# Designing a minibinder for a Mucorales kinase

The target is the cAMP-dependent protein kinase catalytic subunit from Mucorales, possibly just one domain of it.

Target sequence: MSSNYIVTFKKDTPDHVIEEEVKKVEQSGCTIKHRYNAAIKGFSVEVPDEHVSTLSFKGEHVNGVEADGEVTTQGKALLQ

Starting binder: SATLTVDIVRFRDANGRIRARAVARLGGRPARAHPFPDEEDNRVAVIVPHPALDGPVEEDAPFPPGVHRQTVTATVPL

Predicted complex (target, then binder):
Amino acid sequence: MSSNYIVTFKKDTPDHVIEEEVKKVEQSGCTIKHRYNAAIKGFSVEVPDEHVSTLSFKGEHVNGVEADGEVTTQGKALLQ
Amino acid sequence: SATLTVDIVRFRDANGRIRARAVARLGGRPARAHPFPDEEDNRVAVIVPHPALDGPVEEDAPFPPGVHRQTVTATVPL
């Protein structure tokens, strides 16, 4: 099972920092669904339950993490 | 095309942090909306990730001092 999240970054976040986060997320076996760069910087990501323990969206540059739809019990750990 | 409406409320919570809530409708039907307030620029960004859209819609709503509610209306392709 998987959950979907929207991760946003502070407006002063350098683009290379965001690209490194995207790469880390993809290397963890997750799927980037969309990139945002108009009203806000960020991405949407699908995270399978088996990959939840390898991720964190808690960096200093992160503005917020939102659930996009239903989140599994395991997936709730990423909403901290 | 369809009409997207996003009703946005910006408020300060008990801890003094600026928060926002958003309620969106697309073609009259409920749609998920994710508000992201920016206190420094007095604005709220909203992402609407609807599956009928060709990509999610990003909306940007100004909240000048004294304004606590906004409605954003857009015509979006379907």

Every structure here is predicted, and every verdict on binding is computed from those models rather than measured.

## The binder's strands and acidic loop

Problem 1. The starting binder is the first template, the best design so far. Its R43 hydrogen-bonds to the backbone of target A39, and its A45 rests against target A39 and I40. What does R43→W/A45→F do?

Solution. Predicted affinity is much lower. F45 keeps alanine's partners, but W43 finds no lasting contact, and binder E58 loses its hold on target Y36 and its hydrogen bonds to N37 and A38. The added bulk may unsettle the neighboring interface.

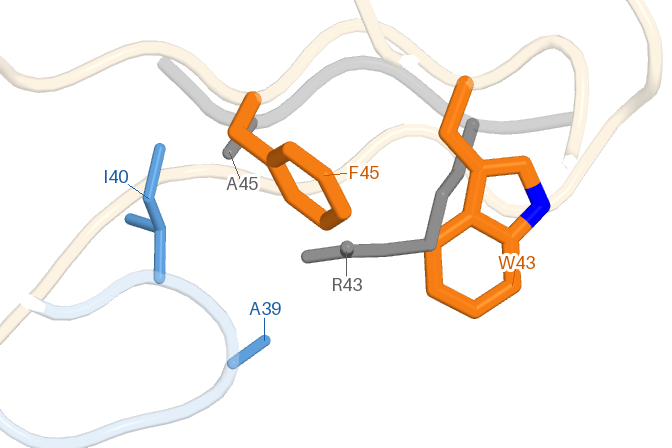
R43→W/A45→F beside target A39 and I40, with old side chains gray, new ones orange and target residues blue. Each close-up shows one of several predicted models, with close polar atoms joined by dashes; the text goes by what most predictions agree on, which may be fewer bonds.

Problem 2. Binder D41, in a loop, forms a salt bridge with target K11. How does D41→W fare?

Solution. Predicted affinity is essentially unchanged, and the template stays. W41 lies against target K11, so packing may compensate for the lost charge pair.

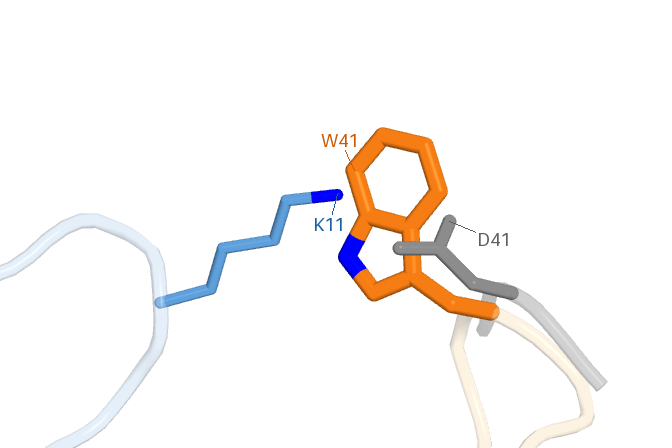
D41→W beside target K11.

Problem 3. Binder H34 contacts target I6, E66 and D68, hydrogen-bonding to D68, while binder R43 bonds to the backbone of target A39. What follows from H34→F/R43→Y?

Solution. A predicted loss. F34 keeps histidine's neighbors and adds target A67, Y43 leans on target A39, and nearby packing shifts. Both hydrogen bonds disappear, and the aromatic contacts apparently do not repay them.

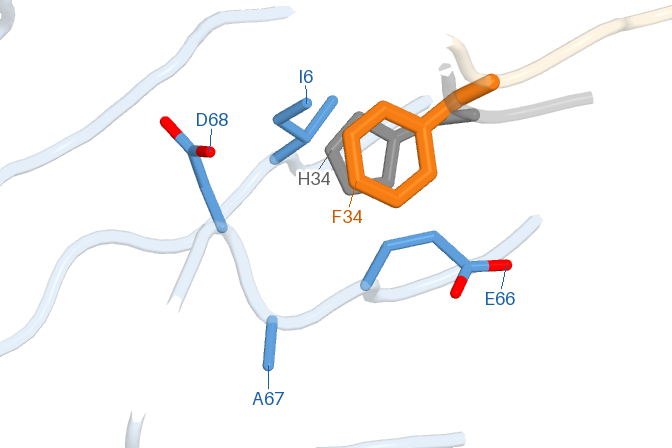
H34→F among target I6, E66, A67 and D68.

Problem 4. On binder strand 4, I47 nestles against target I6, Y36 and I40. What is the effect of I47→W?

Solution. The predicted loss is large, and the binder can no longer be placed reliably. This hydrophobic patch probably lacks room for tryptophan's double ring.

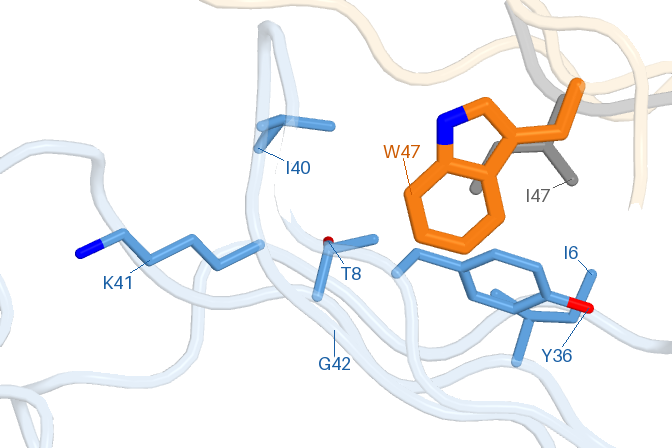
I47→W with target residues including I6, Y36 and I40.

Problem 5. Binder F36 covers target I6, T8, I40 and E66, D41 pairs with target K11, and P56 meets target H34 and Y36. What happens with F36→R/D41→Q/P56→F?

Solution. Predicted affinity is far lower, with no dependable bound arrangement. Putting a charge on the largely nonpolar surface beneath F36 is a plausible cause, though the mutations are not tested separately.

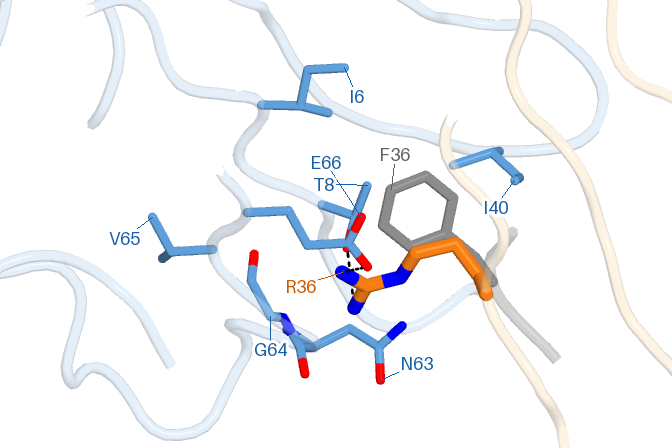
F36→R with target residues including I6, T8, I40 and E66.

## Target D68 and the target's N37–I40 loop

Problem 6. Binder R32 makes a salt bridge with target D68. Binder E58 touches target Y36 and A38 and hydrogen-bonds to the target backbone from N37 to I40. How does R32→Y/E58→Y compare with the template?

Solution. It brings a large predicted loss, and no convincing complex emerges. Tyrosine probably cannot stand in for either charged group, but each mutation's share is unknown.

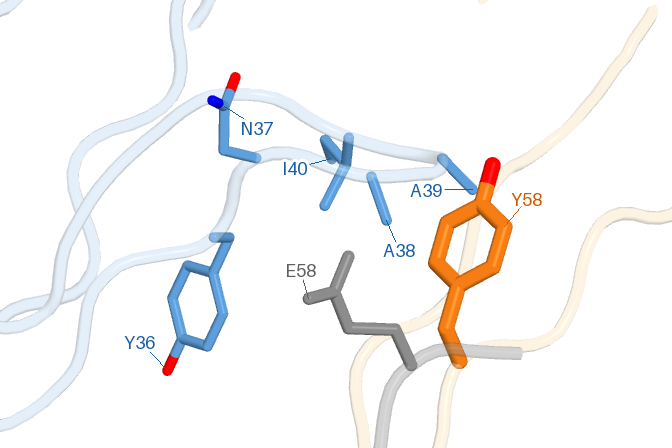
E58→Y beside target Y36 through I40.

Problem 7. What if R32→H alone replaces the arginine paired with target D68?

Solution. Predicted affinity is lower. H32 only grazes target D68 and G69. Shorter and mostly neutral, histidine seems to lack the reach and charge for the salt bridge.

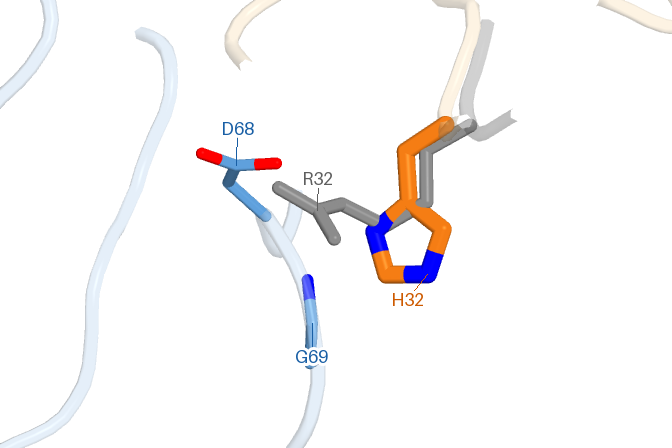
R32→H near target D68 and G69.

Problem 8. From binder strand 5, E58 bonds to the backbone of the target's N37–I40 loop. What does E58→P do?

Solution. Predicted affinity falls steeply, and the binder's placement becomes uncertain. A carboxylate can accept hydrogen bonds from backbone NH groups, which proline's ring cannot. That probably matters here, and proline may also distort the strand.

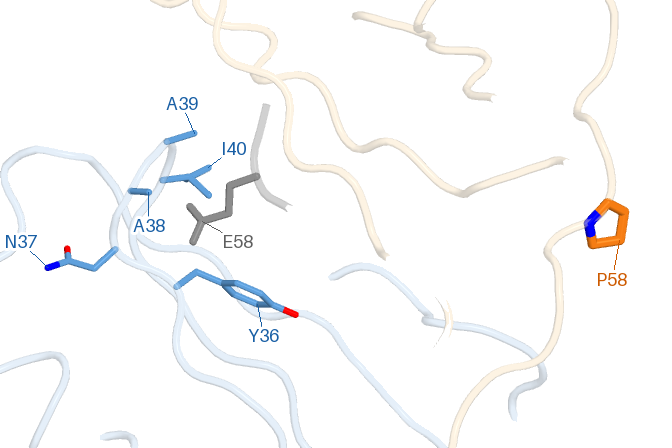
E58→P laid onto the template's pose, beside target Y36 through I40.

Problem 9. Binder D41 pairs with target K11, I47 sits on target I6, Y36 and I40, and E59 brushes target A39. What comes of D41→Y/I47→Y/E59→Y?

Solution. A large predicted loss, without a trustworthy model of the complex. Since tryptophan is tolerated at binder position 41 but not at 47, crowding by Y47 is the leading suspect.

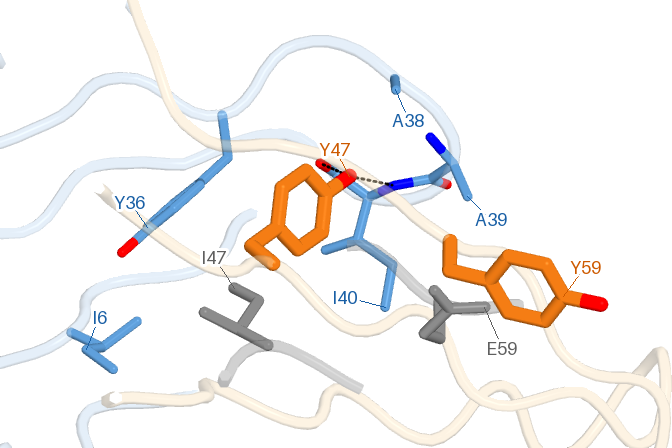
I47→Y/E59→Y with target I6, Y36, A38, A39 and I40.

## Around target Y36 and I40

Problem 10. Binder P56 lies in a loop against target H34 and Y36. How does P56→S fare?

Solution. Predicted affinity is higher, and this design becomes the template. S56 both touches and hydrogen-bonds to target Y36, while binder F36 gains contact with target G64. The new bond, suited to a small polar residue, may explain the gain.

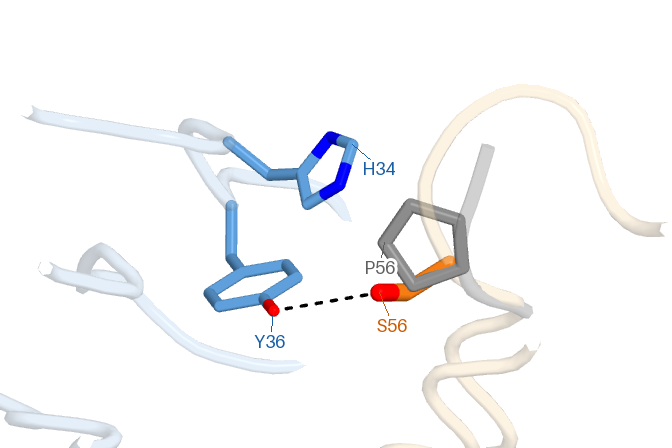
P56→S beside target H34 and Y36.

Problem 11. Binder H34 now hydrogen-bonds to target E66 and D68, F36 covers the patch around target I6 and I40, and A45 meets target A39 and I40. What does H34→K/F36→T/A45→R do?

Solution. Predicted affinity is much lower, and the model settles on no reliable binding mode. Removing aromatic packing while introducing long, charged side chains probably suits this nonpolar patch poorly.

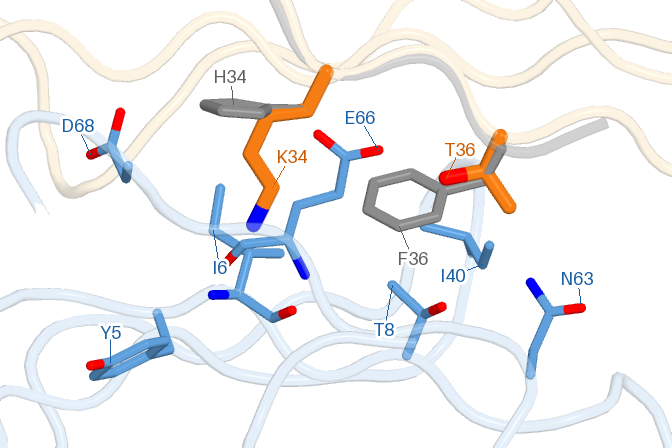
H34→K/F36→T laid onto the template's pose, with target residues including I6, I40, E66 and D68.

Problem 12. Binder D41 pairs with target K11, and E58 bonds to the backbone of target N37, A38 and A39. What is the result of D41→E/E58→K?

Solution. This design shows a predicted loss. E41 keeps the salt bridge, and binder E40 joins in, but K58 retains only its contact with target Y36. The missing backbone bonds are the likeliest cause, though binder H34 and F36 also lose some packing.

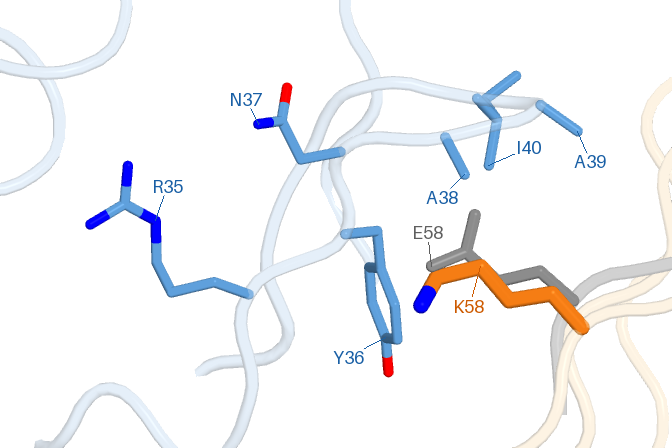
E58→K beside target R35 through I40.

Problem 13. On binder strand 5, E59 scarcely reaches target A39, and P62 has no lasting target partner. What about E59→L/P62→N?

Solution. A predicted gain, and both mutations enter the template. L59 still only skims target A39, and N62 makes no steady contact, so the contacts do not explain the result.

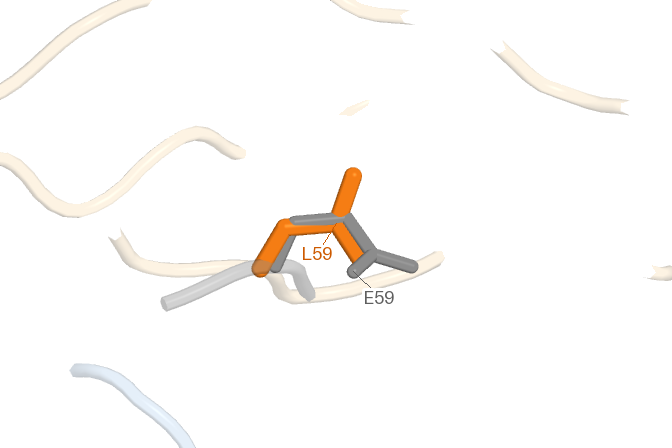
E59→L, with no target residue near enough to draw.

Problem 14. In the binder's loops, N42 has no steady target partner and G55 lightly touches target H34. How does N42→D/G55→P turn out?

Solution. Predicted affinity is far lower. D42 stays unengaged and P55 settles against target H34, but S56 loses its hydrogen bond to target Y36, and F36 its contact with target G64. Proline may reshape the loop carrying S56, although an effect of D42 cannot be excluded.

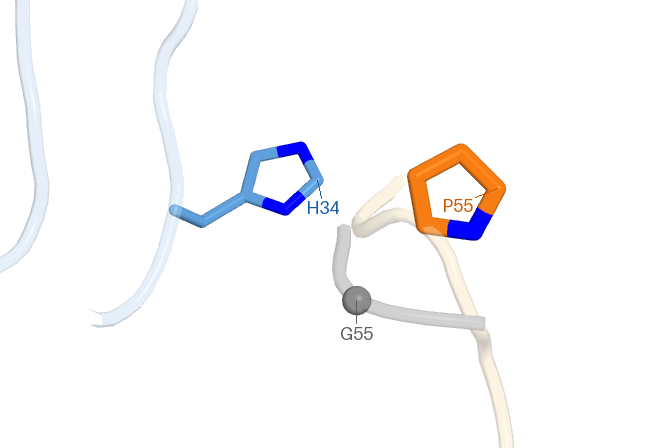
G55→P beside target H34.

## Binder strand 4 and the interface rim

Problem 15. Binder R32 pairs with target D68, A45 touches target A39 and I40, and I47 meets target I6, Y36 and I40. What follows from R32→Q/A45→T/I47→V?

Solution. The predicted loss is large, leaving the bound position unresolved. Glutamine removes a charge, threonine adds a polar branch and valine shortens a hydrophobic side chain, so several costs may add up.

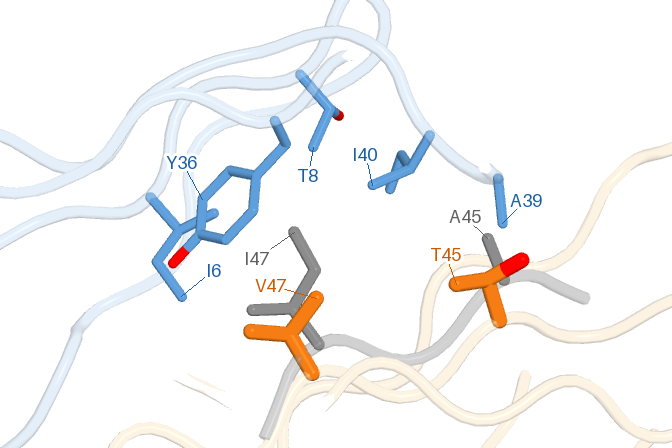
A45→T/I47→V with target I6, T8, Y36, A39 and I40.

Problem 16. Binder P49 rests on target D68, G55 grazes target H34, and S56 hydrogen-bonds to target Y36. What does P49→L/G55→P/S56→P do?

Solution. Predicted affinity is higher, making this the template. L49 lightly touches target I6, Y36, S44 and D68, P55 has no steady partner, and P56 again lies against target H34 and Y36. These contacts offer no clear explanation. Adjacent prolines might stiffen the loop in a useful shape, and the contrast with design 14 suggests that P55's effect may depend on its neighbors.

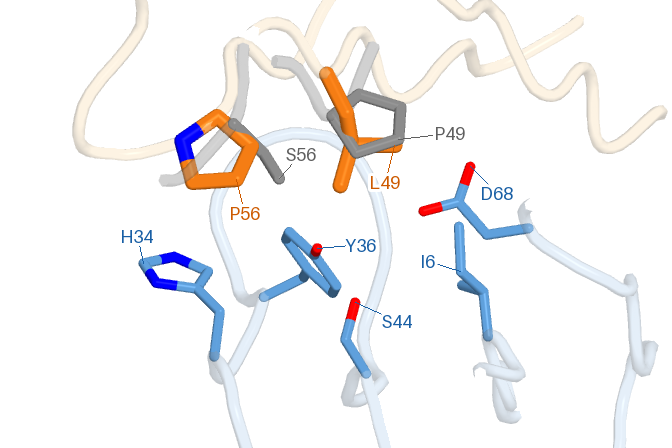
P49→L/S56→P with target I6, H34, Y36, S44 and D68.

Problem 17. Binder A45 contacts target A39 and I40, P56 contacts target H34 and Y36, and L59 skims target A39. How does A45→I/P56→T/L59→H fare?

Solution. It gives a large predicted loss. I45 keeps alanine's partners, T56 only brushes target R35 and Y36, and H59 has no lasting contact. Binder P55 gains a backbone hydrogen bond to target Y36, but E58 loses its bond to target N37, and R43 gives up its bond to target A39 and approaches the like-charged target K11. As in design 1, bulk at position 45 may disturb nearby polar contacts.

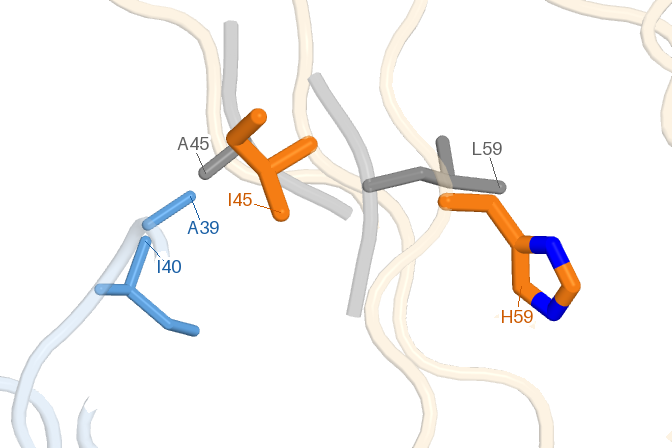
A45→I/L59→H beside target A39 and I40.

Problem 18. Binder L49 grazes target I6, Y36, S44 and D68, P55 has no steady partner, and L59 just reaches target A39. What happens with L49→P/P55→A/L59→E?

Solution. Predicted affinity is much lower. P49 rests on target D68 again, while A55 and E59 engage as little as their predecessors. The contacts do not account for the loss, though it is consistent with undoing parts of designs 13 and 16.

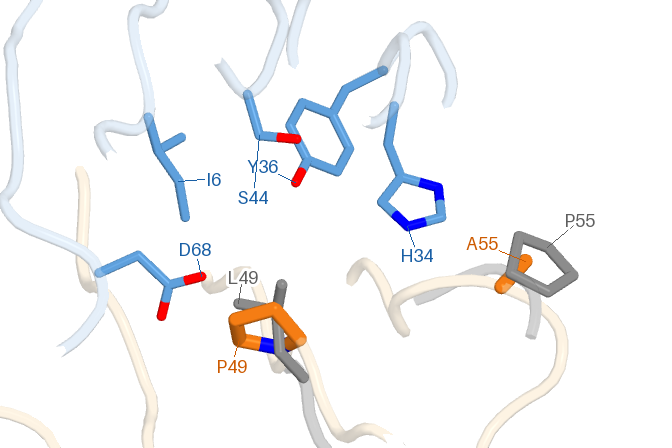
L49→P/P55→A with target I6, H34, Y36, S44 and D68.

## The whole interface

Design 16 is the best overall, with far higher predicted affinity than the start. It carries P49→L/G55→P/E59→L/P62→N, position 56 having returned to proline.

Final binder: SATLTVDIVRFRDANGRIRARAVARLGGRPARAHPFPDEEDNRVAVIVLHPALDPPVELDANFPPGVHRQTVTATVPL

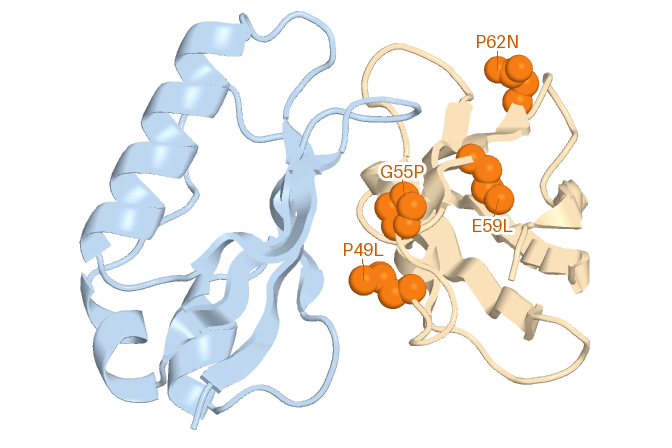
The final complex, with the target pale blue, the binder pale orange and side chains that differ from the start as orange spheres.

The predictions favor a hydrophobic center, with binder F36 and I47 covering target I6 and I40, and a small A45 beside target A39. Around it they favor specific polar partners: R32 for target D68, H34 for target E66 and D68, R43 for the backbone of target A39, and especially E58 for the target's N37–I40 backbone. Binder position 41, facing target K11, accepts aspartate or tryptophan, and position 56 can meet target Y36 with serine or proline, apparently depending on context.

The predictions disfavor large aromatics at binder position 47 and replacement of R32 or E58. Enlarging A45 or replacing H34, F36 or R43 also looks costly, although that evidence comes only from combined mutations. The predicted gains come from preserving the center and varying the rim, where L49, P55, L59 and N62 are favored together without any one earning separate credit.